A single histidine sits in the middle of this site, on a helix of the target, a tetratricopeptide repeat protein 21B-like protein from Decapoda. Around it lie other polar and charged residues, with oily patches to either side. The binder is a nanobody. All structures and outcomes here are computed by a structure prediction model, and no experiment has tested them.

Target: MTEADALFKSKIHYYGREQYYQAMQDTCVAATKKFGNDPIYRFYSAVSHLLQGCTQEAIRQLQPLQNDREVMLGTTLALIYAHRHCQVV
Starting design: QVQLAESGGGLVQPGGSLRLSCSASGGISWYFINGWYRQAPGKQRELVASIIEFLFVLTNYADSVKGRFTISRDNVEKRVYLEMNNLKPEDTAVYYCNAFSGLNFYWGQGTQVTVSS

The histidine is H13 of the target. In the starting design, the binder's Y31 and I51 hydrogen-bond to it through their backbones, R73 hydrogen-bonds to it, and N34 and I52 pack against it. Nearby, the binder's F100, S101 and G102 meet the target's Y14, while F56 and L58 lie over the target's F43. The starting design is the first working design.

## Mutant 1: I52→V

Q: The binder's I52, in CDR2, packs on the target's K9, H13 and Y44. What does the substitution I52→V do?

A: It ranks level with the working design, which stays as it was. V52 keeps K9 and H13 but loses Y44. Valine is slightly smaller and just as oily, which probably explains why so little changes.

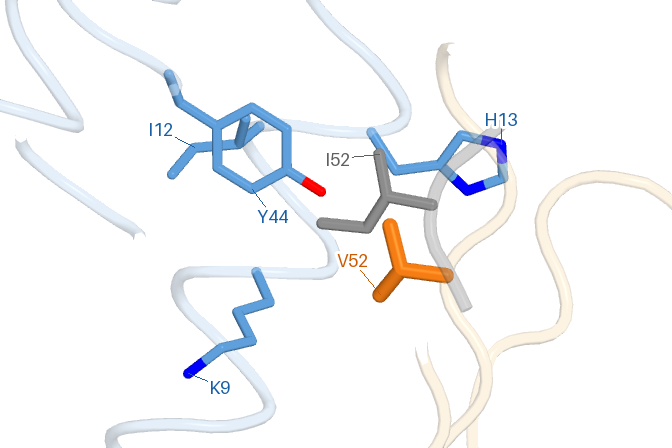
Close-up of I52→V, with the old side chain in gray, the new one in orange and the target's K9, I12, H13 and Y44 in blue. Each close-up shows one of several predicted models, with close polar atoms joined by dashes; the discussion ignores those that don't recur across predictions.

## Mutant 2: G102→L

Q: G102, in the binder's CDR3, makes a backbone hydrogen bond to the target's Y14. Can leucine take its place?

A: This mutant is predicted to destabilize the complex severely, and the working design is kept. The model finds no reliable placement for it. Glycine has no side chain, so leucine's added bulk may not fit here.

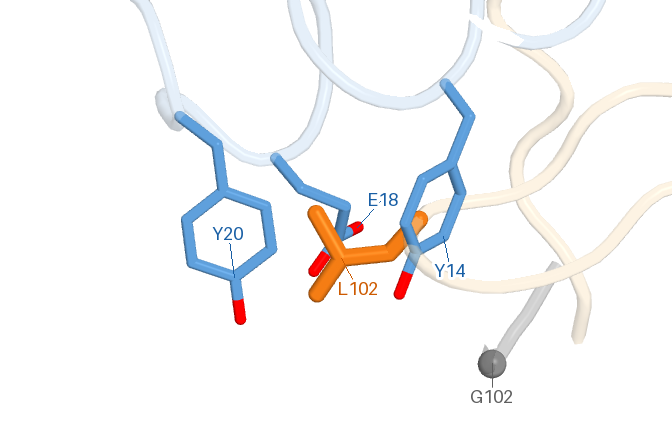
Close-up of G102→L laid onto the working design's pose, with the target's Y14, E18 and Y20.

## Mutant 3: F105→E

Q: The binder's F105, in CDR3, packs on the target's A6, L7 and S10. What happens with glutamate?

A: Binding is predicted to diminish greatly, so F105 stays. No trustworthy pose emerges. A negative charge is likely a poor match for oily A6 and L7.

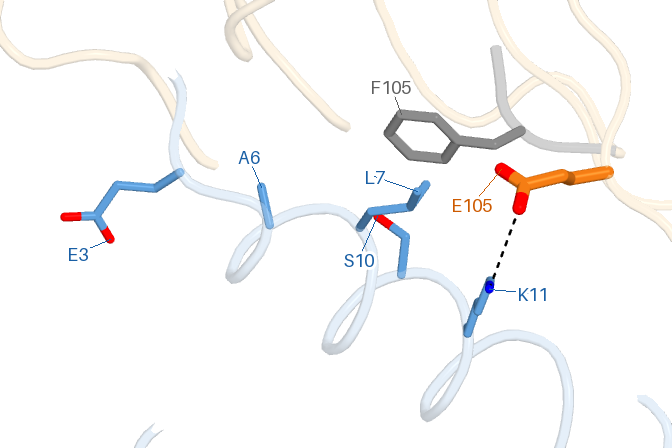
Close-up of F105→E, with the target's E3, A6, L7, S10 and K11.

## Mutant 4: I52→V + S101→T

Q: I52 touches the target's K9, H13 and Y44, and the binder's S101, in CDR3, packs on the target's Y14. What if both change at once?

A: No real difference is predicted, and neither substitution is carried forward. V52 again holds K9 and H13 without Y44, while T101 has only marginal contact with Y14. Both swaps are modest in size and keep the general character of the side chain, which may be why the pair is tolerated.

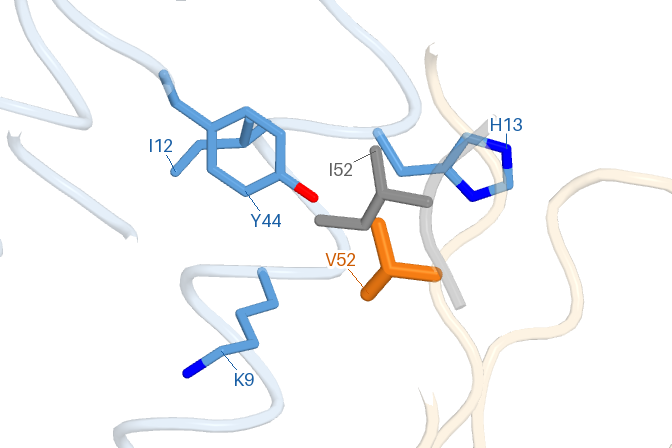
Close-up of I52→V from this double mutant, with the target's K9, I12, H13 and Y44.

## Mutant 5: S50→G

Q: S50, in the binder's CDR2, packs on the target's K9. Does it matter if its small side chain is removed?

A: It ranks far lower, and the working design keeps S50. There is no dependable pose to read. One modest contact hardly explains so large a drop; glycine's extra flexibility may contribute.

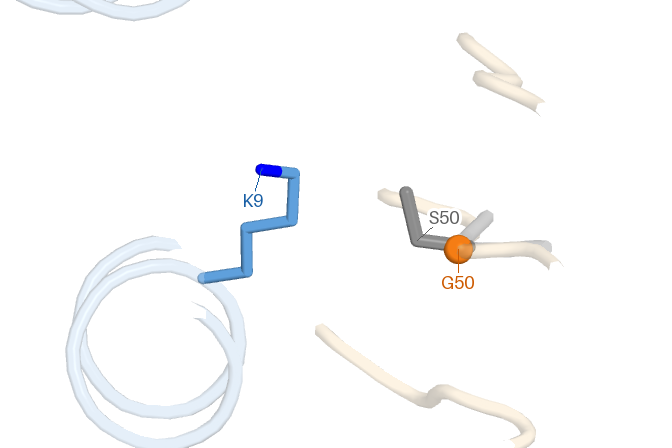
Close-up of S50→G laid onto the working design's pose, with the target's K9.

## Mutant 6: N34→M

Q: The side chain of the binder's N34, in CDR1, hydrogen-bonds to the backbone of the target's K9 and packs on S10 and H13. Would methionine serve?

A: The substitution is predicted to destabilize the complex by a wide margin and is dropped. The model offers no convincing placement. Methionine cannot replace asparagine's hydrogen bond, a likely cost in this polar spot.

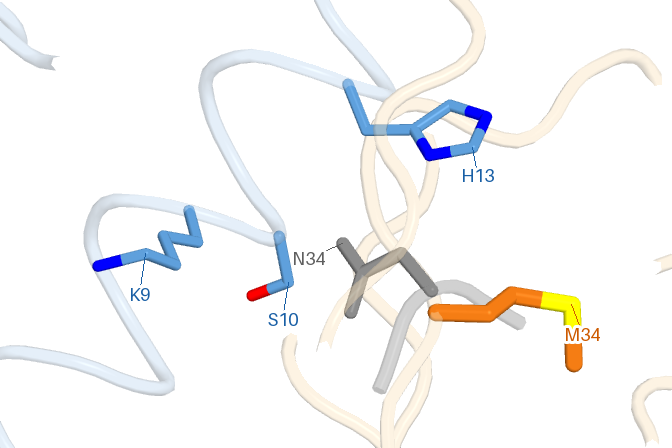
Close-up of N34→M laid onto the working design's pose, with the target's K9, S10 and H13.

## Mutant 7: L58→F

Q: L58, in the binder's CDR2, packs on the target's F43 and Y44. What does a larger, aromatic side chain do?

A: It is predicted to boost binding strongly, and L58→F joins the working design. F58 still covers F43 and Y44 and now reaches the target's I40 and V71 as well. The broader oily contact is the likely reason.

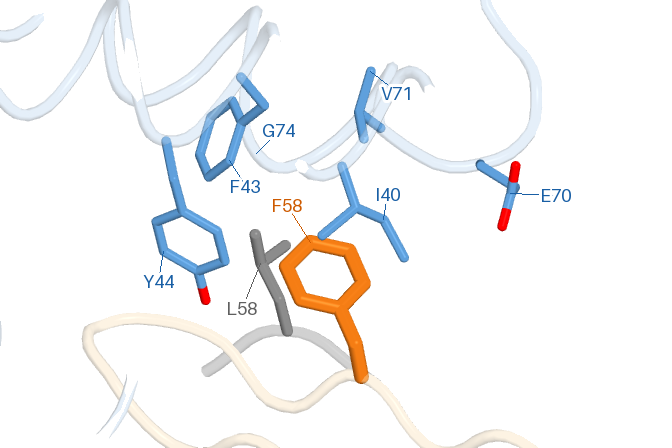
Close-up of L58→F, with the target's I40, F43, Y44, E70, V71 and G74.

## Mutant 8: F56→G + S101→G

Q: In the new working design, the binder's F56 packs on the target's F43, G74 and L77, and S101 on Y14. What if both become glycine?

A: Surprisingly for such a loss of side chain, the mutant ranks about even; the working design is unchanged. G56 has no lasting contact with the target, and G101 only grazes Y14. The contacts do not explain why the loss costs so little.

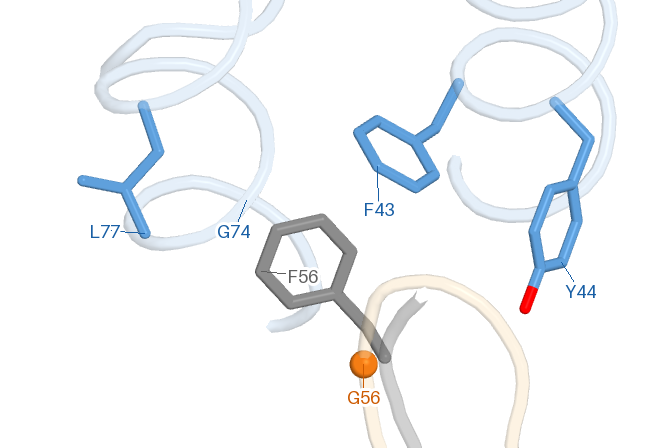
Close-up of F56→G from this double mutant, with the target's F43, Y44, G74 and L77.

## Mutant 9: G102→L

Q: The binder's G102 still makes its backbone hydrogen bond to the target's Y14. Does leucine fare differently now that F58 is in place?

A: No: it again ranks far lower, and G102 remains. As before, no credible pose is found, which fits the idea that a bulky side chain is unwelcome here.

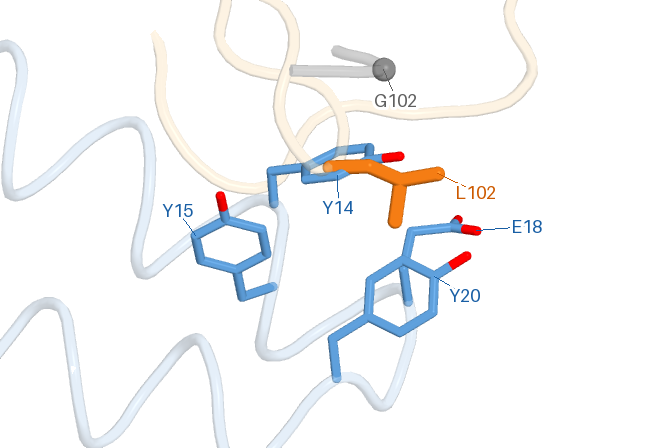
Close-up of G102→L laid onto the earlier design's pose, with the target's Y14, Y15, E18 and Y20.

## Mutant 10: E53→K + F56→R

Q: E53, in the binder's CDR2, makes a backbone hydrogen bond to the target's H13, while F56 packs on F43, G74 and L77. What do two positive charges do?

A: They are predicted to diminish binding severely, and both are rejected. K53 keeps the backbone bond to H13, but R56 makes only faint contact with the target's Y44, L73, G74 and L77. A charge facing that oily patch may hurt, though the pair does not show which substitution is to blame.

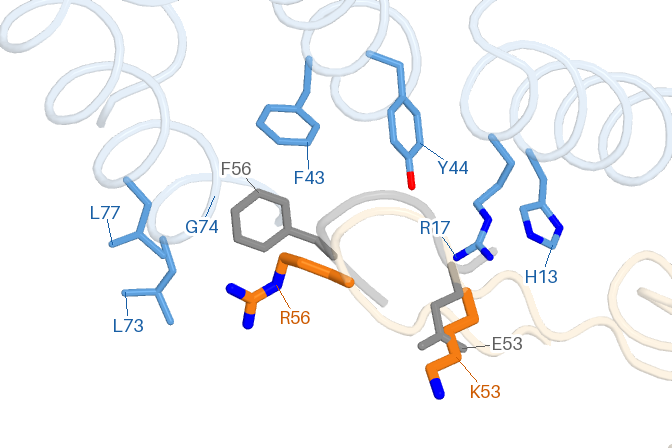
Close-up of F56→R and E53→K, with the target's H13, R17, F43, Y44, L73, G74 and L77.

## Mutant 11: F32→K + F54→D

Q: The binder's F32, in CDR1, packs on the target's H13, Y14, R17 and E18. F54, in CDR2, packs on G16, R17, M24, Y44 and L51, with a backbone hydrogen bond to Y44. Can both become charged?

A: The complex is predicted to be heavily destabilized, and the working design stands. Neither new side chain can be placed with confidence. Two aromatic surfaces are lost together, a plausible cause, but their separate shares are unknown.

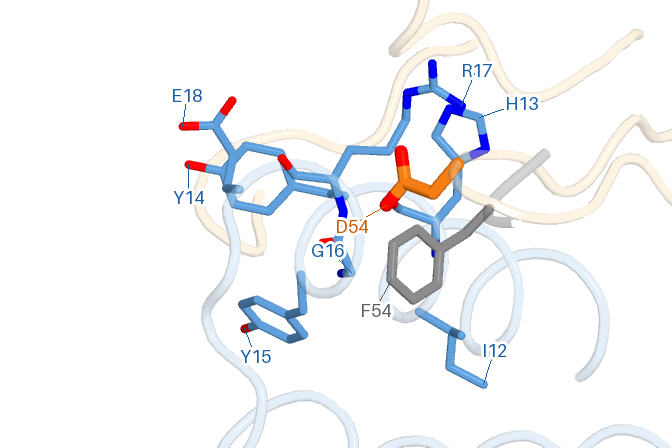
Close-up of F54→D laid onto the working design's pose, with the target's I12, H13, Y14, Y15, G16, R17 and E18.

## Mutant 12: Y31→F + F32→Y

Q: The binder's Y31, in CDR1, makes a backbone hydrogen bond to the target's H13, and also hydrogen-bonds to and packs on R17. Its neighbor F32 packs on H13, Y14, R17 and E18. What if the two swap identities?

A: The swap ranks higher, a clear gain, and both substitutions enter the working design. F31 keeps the backbone bond to H13 and packs on H13 and R17, but gives up the hydrogen bond to R17. Y32 keeps all of F32's packing and adds a hydrogen bond to E18. That new bond may drive the gain, although the two changes were not separated.

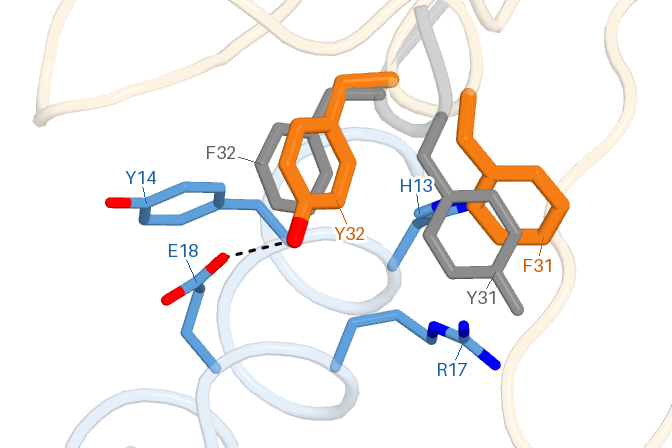
Close-up of F32→Y and Y31→F, with the target's H13, Y14, R17 and E18.

## Mutant 13: Y32→I + F56→L

Q: Y32 now packs on the target's H13, Y14, R17 and E18 and hydrogen-bonds to E18; the binder's F56 packs on F43, L73, G74 and L77. Do smaller, oily side chains suffice?

A: Binding is predicted to fall sharply, so neither is kept. The pose is too uncertain to interpret. Isoleucine can neither stack as an aromatic nor hydrogen-bond to E18, which makes Y32→I a reasonable suspect, but the pair leaves this open.

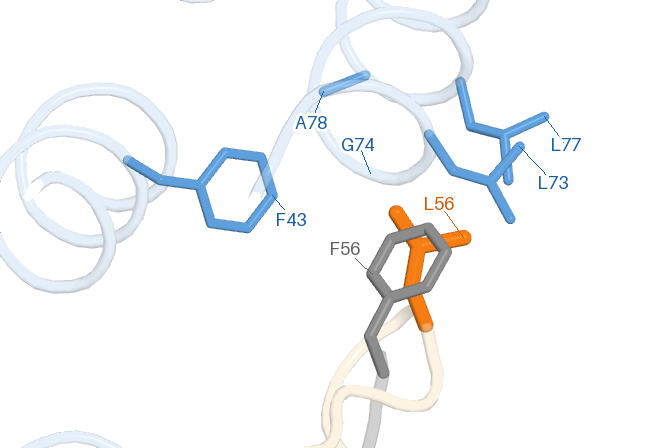
Close-up of F56→L from this double mutant, with the target's F43, L73, G74, L77 and A78.

## Mutant 14: F105→W

Q: The binder's F105 now packs on the target's L7 and K11. What does a larger aromatic do?

A: Nothing much is predicted to change, and F105 stays. W105 touches L7, S10 and K11, while the binder's F100 loses its own contact with S10. Tryptophan is also large and aromatic, so it probably fills the same role.

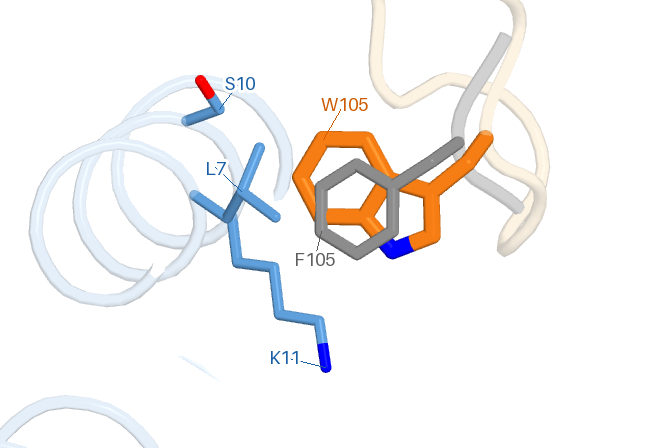
Close-up of F105→W, with the target's L7, S10 and K11.

## Mutant 15: S50→I

Q: The binder's S50 now has only slight contact with the target's M1 and A6. Does a bigger, oily side chain help?

A: It ranks on a par with the working design, which keeps S50. I50 packs on A6, an oily match, but this added contact brings no predicted gain.

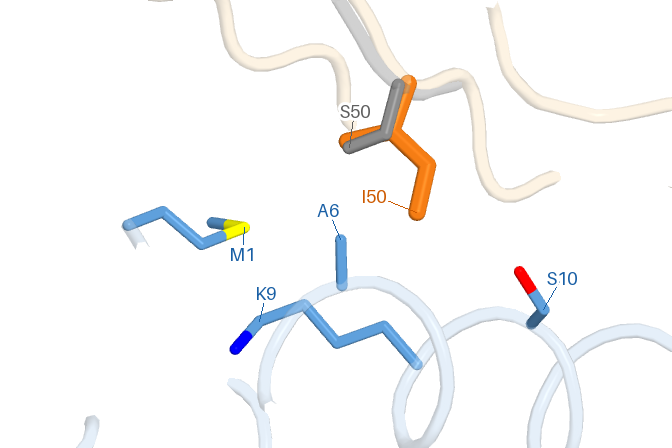
Close-up of S50→I, with the target's M1, A6, K9 and S10.

## Mutant 16: Y32→F + N34→M

Q: Y32 packs on the target's H13, Y14, R17 and E18 and hydrogen-bonds to E18. The binder's N34 hydrogen-bonds to, and packs on, S10 and H13. What if both lose their polar groups?

A: The mutant is predicted to destabilize the complex drastically, and the working design is retained. No firm pose results. Lost hydrogen bonding is the likely problem; N34→M also failed alone in the starting design, so it is the stronger suspect.

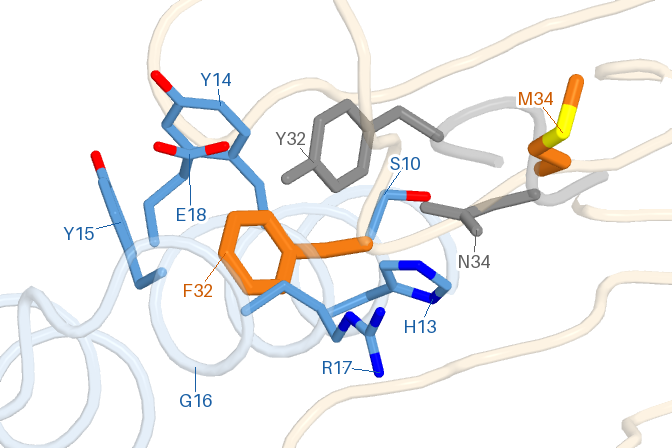
Close-up of Y32→F and N34→M laid onto the working design's pose, with the target's S10, H13, Y14, Y15, G16, R17 and E18.

## Mutant 17: Y32→R

Q: With the same contacts at Y32, could arginine do better by pairing its positive charge with the target's E18?

A: It ranks far lower, and Y32 stays. R32 does form a salt bridge with E18 and packs on Y14 and E18, but the packing on H13 and R17 is gone. Placing a positive charge near the target's R17 probably adds to the cost.

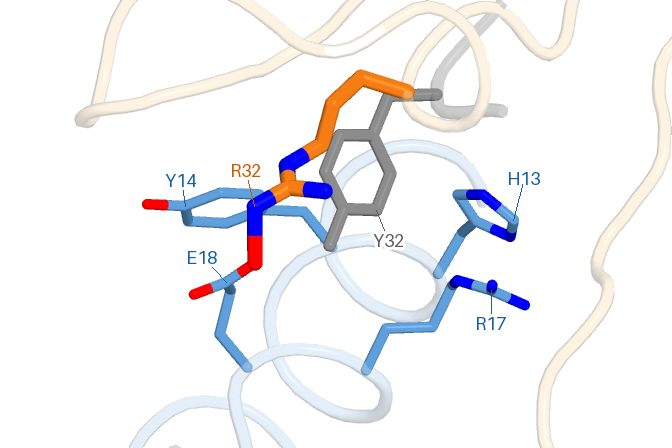
Close-up of Y32→R, with the target's H13, Y14, R17 and E18.

## The overall best

The best design is the working design as it stood after mutant 12, carrying Y31→F, F32→Y and L58→F. It ranks far above the start, though the model's confidence in its interface is only moderate.

Final design: QVQLAESGGGLVQPGGSLRLSCSASGGISWFYINGWYRQAPGKQRELVASIIEFLFVFTNYADSVKGRFTISRDNVEKRVYLEMNNLKPEDTAVYYCNAFSGLNFYWGQGTQVTVSS

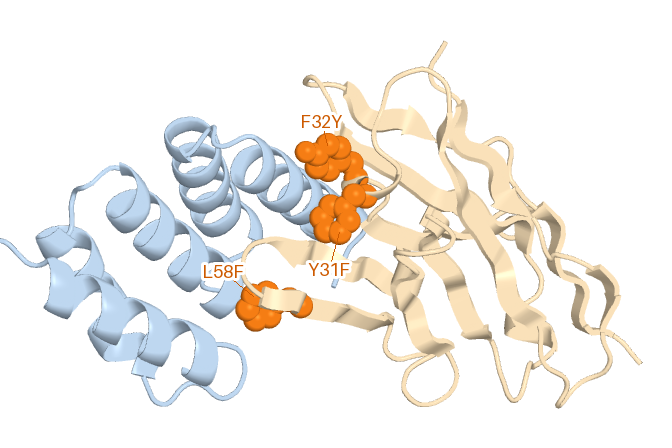
The whole final complex, with the target in pale blue, the binder in pale orange and the side chains that differ from the start as orange spheres.

## What this target wants from a binder

The predictions favor a broad aromatic at binder position 58, where phenylalanine covers the target's I40, F43, Y44 and V71. At 32 they favor tyrosine, which packs around H13 and can hydrogen-bond to E18; arginine fails there even with a salt bridge. Phenylalanine at 31 arrived together with that tyrosine, so its own value is unknown.

Position 34 calls for a polar side chain such as asparagine, facing S10 and H13. Position 105 needs a large aromatic, phenylalanine or tryptophan, and not a negative charge. Position 102 should stay glycine, since leucine fails twice.

Some positions are more forgiving. Valine or isoleucine serves at 52, and serine or isoleucine at 50, where glycine does badly. Position 101 accepts small changes, at least in the pairs tried. Position 56 is puzzling: its phenylalanine packs on an oily patch, yet glycine is tolerated there alongside S101→G, while arginine and leucine appear only in failing pairs. Charges at 53, 54 and 56 are best treated with caution, because they too were tried only in combination.